A threonine on the target, a gamma-glutamylcyclotransferase AIG2-like domain-containing protein, offered its backbone to the CDR3 loop of a nanobody. Substitutions in that nanobody were tested in small groups, each mutant being compared with the best sequence so far, the working design. Every structure and binding effect was computed, not measured.

Target sequence: MSSSGARHELLFSYGTLQLERVQLESFGRLLEGEEDAMPGFRRTMVEITDPEVLRKSGERFHPIVAPSGDPADEVAGKVFQVTAAELAAADLYEVADYKRVAVRLKSGKQAWVYIRA

Starting nanobody: QVQLQESGGGSVQAGGSLKLSCAASGRGFSLYTVGWFRQAPGQDREFVATIAFTGYIRYADSVKGRFTISRDNAKNTGYLQMNSLKPEDTAVYYCAAERILFERTYLDLYYWGQGTQVTVSS

Backbone model:
Amino acid sequence: MSSSGARHELLFSYGTLQLERVQLESFGRLLEGEEDAMPGFRRTMVEITDPEVLRKSGERFHPIVAPSGDPADEVAGKVFQVTAAELAAADLYEVADYKRVAVRLKSGKQAWVYIRA
Amino acid sequence: QVQLQESGGGSVQAGGSLKLSCAASGRGFSLYTVGWFRQAPGQDREFVATIAFTGYIRYADSVKGRFTISRDNAKNTGYLQMNSLKPEDTAVYYCAAERILFERTYLDLYYWGQGTQVTVSS
């Protein structure tokens, strides 16, 4: 088993980055990841009140991920190896809607994650 | 936010070709995935093709080998070259743009153009 010397950062994803299409569109390559979880966060359902989003989605409620205040809560996802350059580019891509924060995953790994700002 | 305007639609005989353009105004076009969708009368809007800002391209099976999607970021324009057109390709064609926020847990909204009619007669 080998690891690439070019992969220096861990990025945890609880969302659509777990989809291969999103990886290809966002990073230009498939990412290598493994299962993990982020403690202290919960998926909750929130009511969609924006008429355009409601019309488009056809769903009245959508999941969000937010801090819960309870360290026993967790959100499952995958942790991916990415390069520092890829992470810097992702920061530019996400800047308006998300902030990048450090988290300690259930496995004990330290990783980055994007959370709604 | 981005605003989109399609052009290049029209009528053509089966076997013919058309090239659609999608002119974008607003900021950040180079960071959007650009797509083409179409809607025939009485049908749902259907995916045709997308080109991501990374250059990754997808096509619907029904158009592979006949349609080519491209983009020119310097001109803020997306394109759909449509060759070997069939009557089944008759539809209103919509340009769409999306920034994929990769930590979403729900569907995103595309920004849409107004559409351009393509009619293929047999």

Both chains were numbered sequentially, without an antibody numbering scheme.

## Mutant 1: A52R, R58E, F102M

In CDR2, A52 lay against target E25, and R58 against the like-charged target R21. In CDR3, F102 packed among target L17, F27, A90 and Y114 and made backbone hydrogen bonds to target T16, L17 and E94. Under A52R, R58E and F102M, predicted binding was far worse, and no reliable pose emerged. Both new charges looked complementary to the target, but arginine may have been too large for an alanine's place.

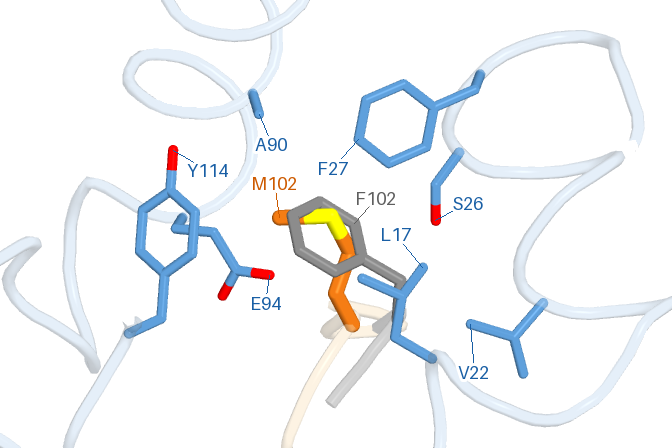
F102M near target L17, F27, A90 and Y114, with the old side chain gray, the new one orange and the target's residues blue. These views use one predicted model apiece and draw its polar contacts as dashes; only those that persist from model to model count as bonds in the text.

## Mutant 2: L107W, L109Y

In CDR3, L107 had no lasting target contact, while L109 rested on target V53 and K56. For the L107W and L109Y mutant, predicted affinity held about steady, and the starting design was retained. Tyrosine kept the same partners and tryptophan found none, so the larger rings apparently added little.

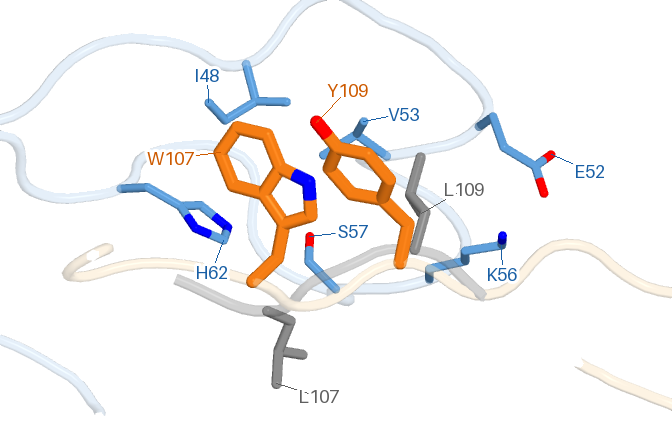
L107W and L109Y, with target V53, K56, S57 and H62.

## Mutant 3: F102N, T105L

F102N replaced the closely surrounded ring, and T105L replaced a CDR3 threonine that hydrogen-bonded to the backbone of target P63. This mutant was predicted to bind about as strongly as the working design and was not adopted. N102 touched only target Y98, while L105 packed on target Y14, R43 and P63. The leucine's wider packing may have offset the losses, but the phenylalanine was evidently not indispensable.

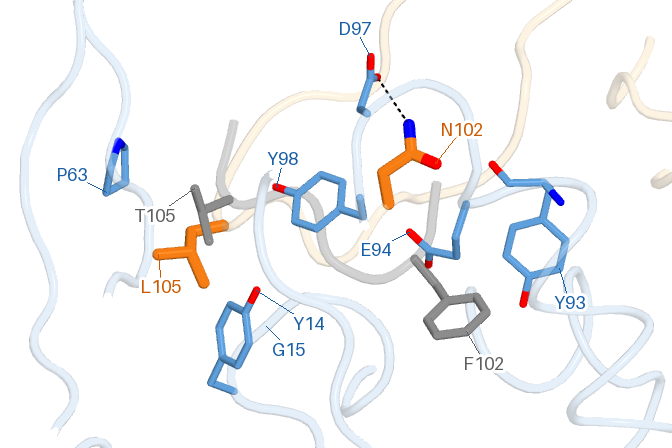
F102N and T105L, with target Y14, P63 and Y98.

## Mutant 4: Y56M, F102K

Y56, in CDR2, covered target L24 and E25. With Y56M and F102K together, the direction of predicted binding was downward, and the complex could not be modelled with confidence. Placing a charge among the largely hydrophobic neighbours of F102 may have been costly, as may removing the tyrosine ring.

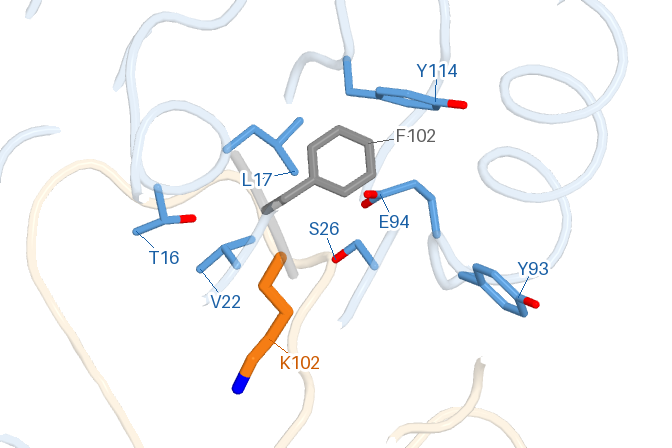
F102K, with target T16, L17, V22 and Y114.

## Mutant 5: Y56G, T105V

Y56G removed the side chain over target L24 and E25, and T105V exchanged the hydroxyl beside target P63 for a methyl group. Under these substitutions, predicted binding was worse, again without a dependable pose. Since position 105 had accepted leucine in mutant 3, the missing tyrosine was the likelier cause.

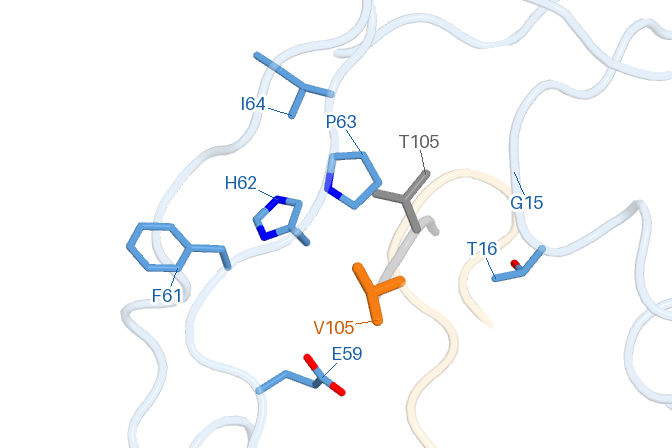
T105V, with target T16, H62 and P63.

## Mutant 6: F53A, Y111L

F53, in CDR2, lay on target S26 and Y93, whereas Y111, in CDR3, made no steady contact. With F53A and Y111L, predicted affinity improved, and this mutant became the working design.

A53 still reached target Y93, and L111 remained free. Elsewhere, binder L31 gained packing on target L92, and the backbones of binder L101 and D108 bonded to target T16 and K56, respectively, although T105 lost its hydrogen bond. A smaller residue at 53 may have let the loops settle differently, but the two substitutions were not separated.

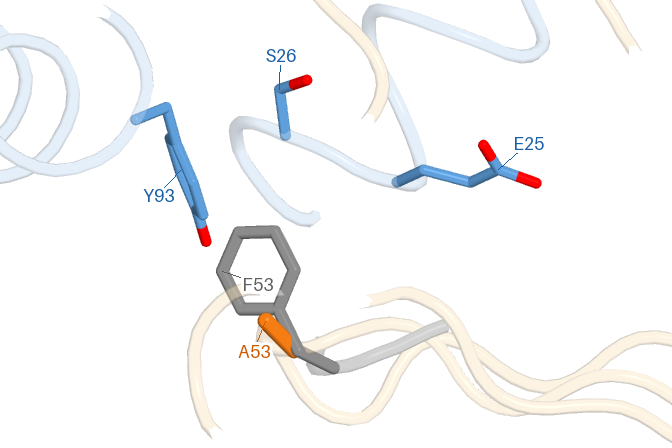
F53A, with target E25, S26 and Y93.

## Mutant 7: Y56I, I100L, E103G

Y56 covered target L24 and E25, and I100, in CDR3, touched target V22. E103 hydrogen-bonded to target S13 and the backbone of target Y14 and G15. Carrying Y56I, I100L and E103G, the mutant was predicted to bind less strongly than the working design.

I56 shifted to target F27, L100 only grazed the surface, and G103 kept just a backbone bond to target Y14. Loss of the glutamate was a plausible cause, since a carboxylate can accept several hydrogen bonds at once.

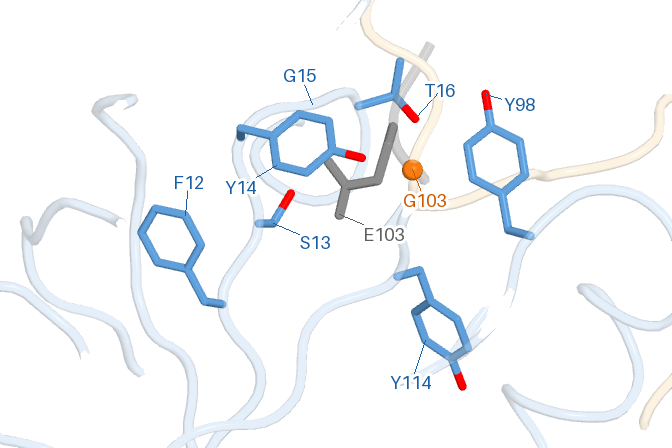
E103G, with target S13, Y14, G15 and Y98.

## Mutant 8: Y56R, R58H

Y56R put a positive charge where the ring had met target L24 and E25, and R58H replaced the arginine beside target R21. Predicted binding moved sharply downward, leaving no trustworthy pose. Any benefit from better-matched charges was perhaps outweighed by lost packing.

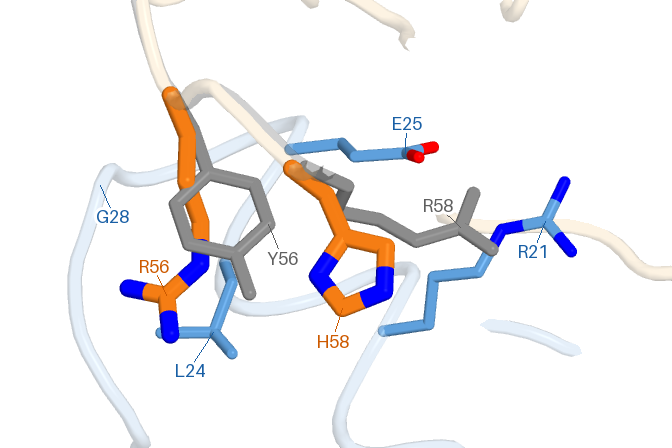
Y56R and R58H laid onto the earlier design's pose, with target R21, L24 and E25.

## Mutant 9: T33H, A52R

T33, in CDR1, brushed target E25, against which A52 also packed. Under T33H and A52R, predicted binding was far worse, and no convincing complex formed. This second decline with A52R suggested that there was little room beside target E25, though the histidine could also have crowded it.

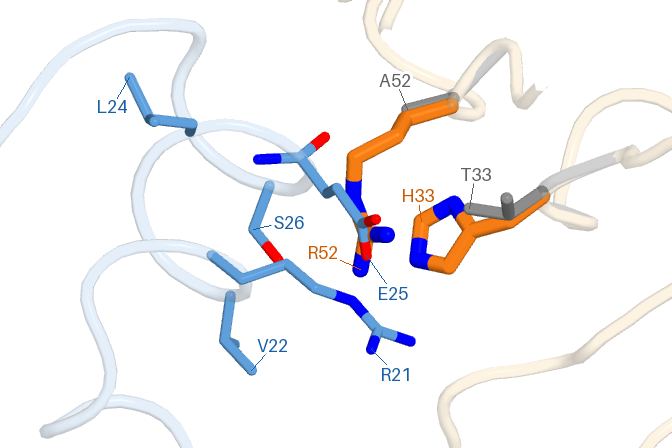
T33H and A52R laid onto the earlier design's pose, with target L24, E25 and S26.

## Mutant 10: Y56W, R99Y

Y56W enlarged the ring over target L24 and E25, while R99Y replaced a CDR3 arginine that hydrogen-bonded to the backbone of target Y93. Predicted affinity declined steeply, and the pose was uncertain. Tyrosine probably could not reproduce the arginine's bond, and tryptophan may have fitted poorly despite being aromatic.

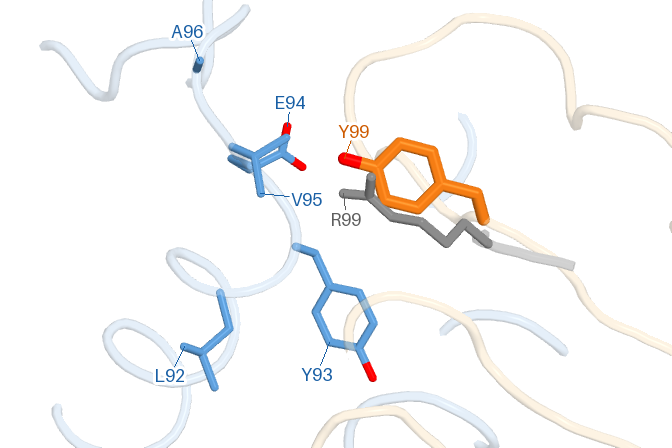
R99Y, with target L92, Y93 and E94.

## Mutant 11: L101H, R104Y, T105S

L101 and R104 both bonded to target T16 through their backbones, and T105 packed on target P63. With L101H, R104Y and T105S, the mutant was predicted to bind more strongly than the working design, which it replaced.

H101 and Y104 preserved those bonds, and Y104 added another to target T16 while packing on target Y98. S105 made only glancing contact, and binder L107 reached target R21. The new aromatic packing offered a reasonable explanation, although no substitution was tested alone.

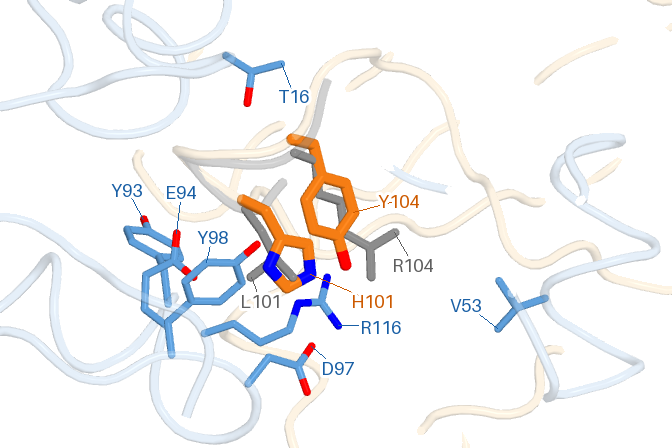
L101H and R104Y, with target T16, E94, D97 and Y98.

## Mutant 12: I100P, H101P, Y104R

I100 now rested on target E25, H101 and Y104 bonded to target T16, and Y104 also touched target Y98. For I100P, H101P and Y104R, the direction of predicted binding was steeply downward, with no credible pose. Arginine had been accommodated at 104 before, which implicated the prolines. Their rigid rings, lacking an amide hydrogen, may have disrupted the loop's pairing with the target backbone.

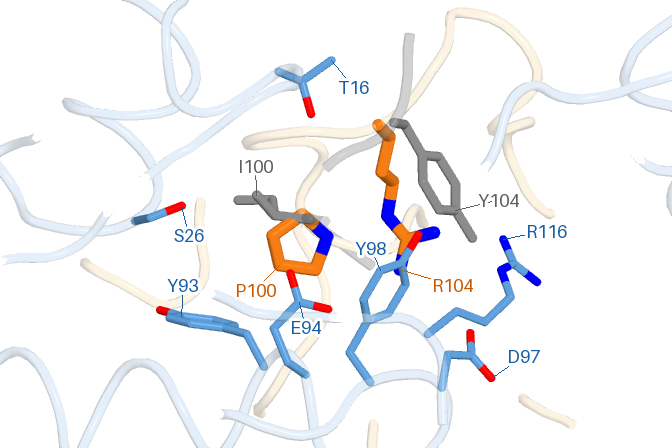
I100P and Y104R laid onto the earlier design's pose, with target T16, S26, Y93 and Y98.

## Mutant 13: Y106L, Y110V

In CDR3, Y106 skimmed target T16 and H62, and Y110 skimmed target K56. Under Y106L and Y110V, predicted binding was worse. L106 packed on target I48 and H62, while V110 lost contact. Binder Y104 also lost its backbone pairing with target T16, and binder T54 and I100 stopped packing on target E25, suggesting that the tyrosines had helped position the interface.

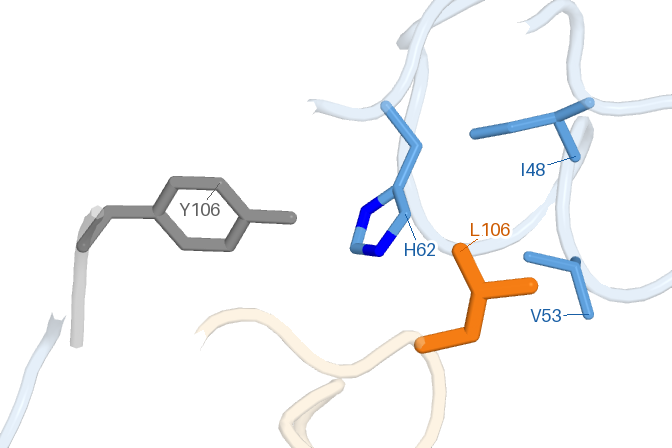
Y106L, with the old binder laid onto the new pose beside target I48, V53 and H62.

## Mutant 14: L31F, E103W

L31, in CDR1, touched target L92, and E103 held its hydrogen bonds to target S13, Y14 and G15. For the L31F and E103W mutant, predicted affinity fell greatly. F31 reached target L92 and Y93, and W103 packed on target Y14, E94, Y98 and Y114, but the glutamate's bonds were gone. Together with mutant 7, this suggested that the site preferred a hydrogen-bond acceptor, for which bulk was a poor replacement.

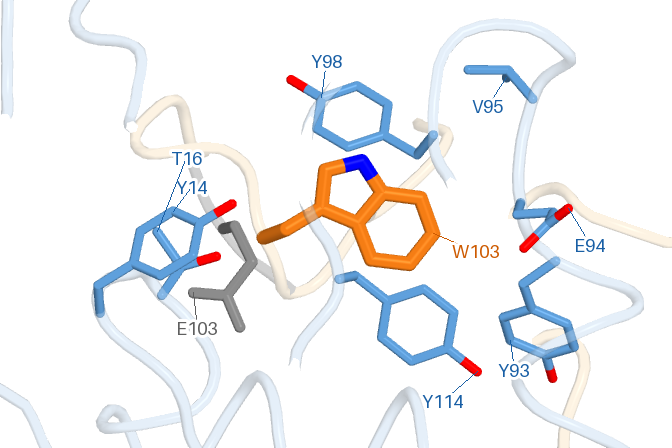
E103W, with target Y14, E94, Y98 and Y114.

## Mutant 15: A53T, L111I

A53 packed on target Y93, and L111 lightly touched target K56. The A53T and L111I mutant was predicted to bind more strongly than the working design and was carried forward. T53 only grazed target Y93, and I111 had no steady partner, so the contacts did not explain the gain.

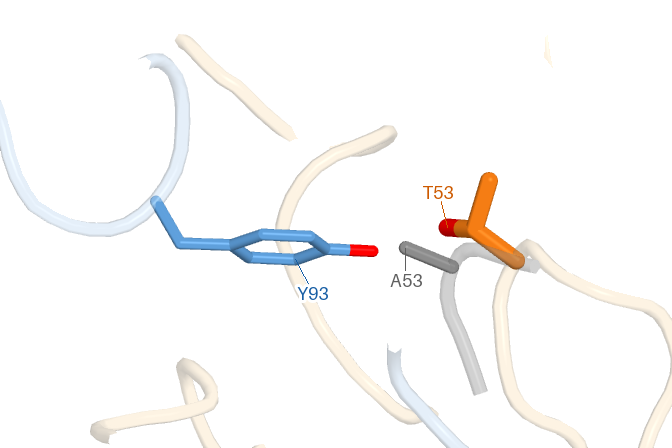
A53T, with target Y93.

## Mutant 16: I100L, S105T

I100 by now packed on target E25, S26 and Y93, while S105 lay loosely by target T16 and P63. With I100L and S105T, predicted binding moved downward. L100 packed on target V22 and E25 instead, and T105 on target P63. Binder T33 and H101 gained hydrogen bonds, but binder L31 left target Y93. Reduced packing around that tyrosine may have outweighed the new bonds.

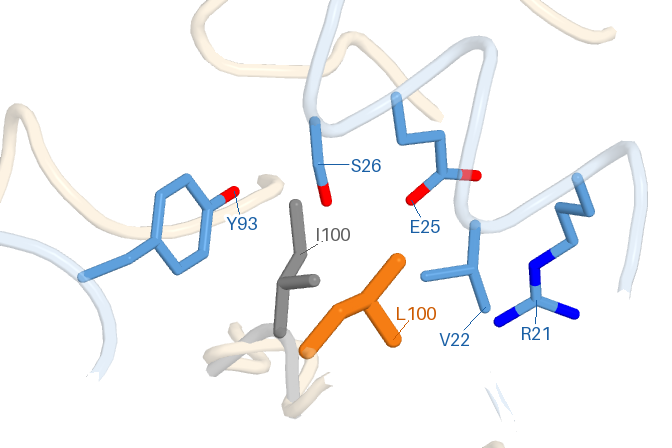
I100L, with target V22, E25, S26 and Y93.

## The final design

Mutant 15 was the best overall, with a confidently modelled interface and far better predicted binding than the start. It carried F53T, L101H, R104Y, T105S and Y111I.

Final sequence: QVQLQESGGGSVQAGGSLKLSCAASGRGFSLYTVGWFRQAPGQDREFVATIATTGYIRYADSVKGRFTISRDNAKNTGYLQMNSLKPEDTAVYYCAAERIHFEYSYLDLYIWGQGTQVTVSS

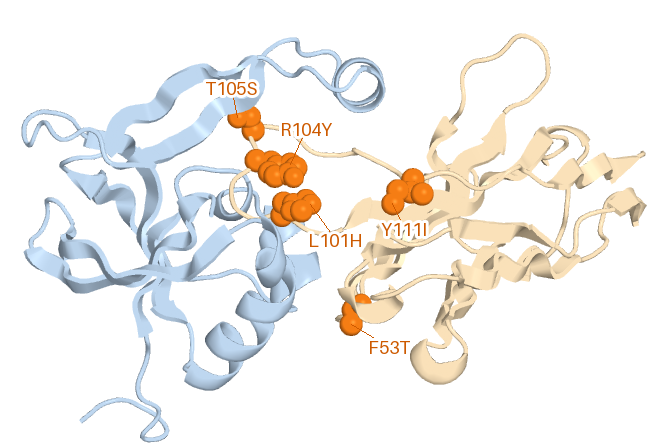
The final complex, with the target pale blue, the binder pale orange and the side chains that differ from the start as orange spheres.

The predictions favored a CDR3 whose backbone at 101, 102 and 104 bonded to target T16. Beside it, E103 supplied a carboxylate for target S13 to G15, Y104 a ring for target Y98, and R99 a hydrogen-bond donor for the backbone of target Y93. F102 filled a largely hydrophobic pocket, although asparagine was tolerated alongside T105L. Binder L31 and I100 provided aliphatic packing on target Y93, and binder E98 and D108 formed salt bridges with target R21.

In CDR2, the predictions favored small residues at 52 and 53, with T54 hydrogen-bonding to the backbone of target L24 and E25 and Y56 covering the same pair. They disfavored mutants that put arginine at 52 or prolines at 100 and 101, or that replaced Y56, R99, I100 or E103. Because every substitution came with others, each of these preferences remained an inference.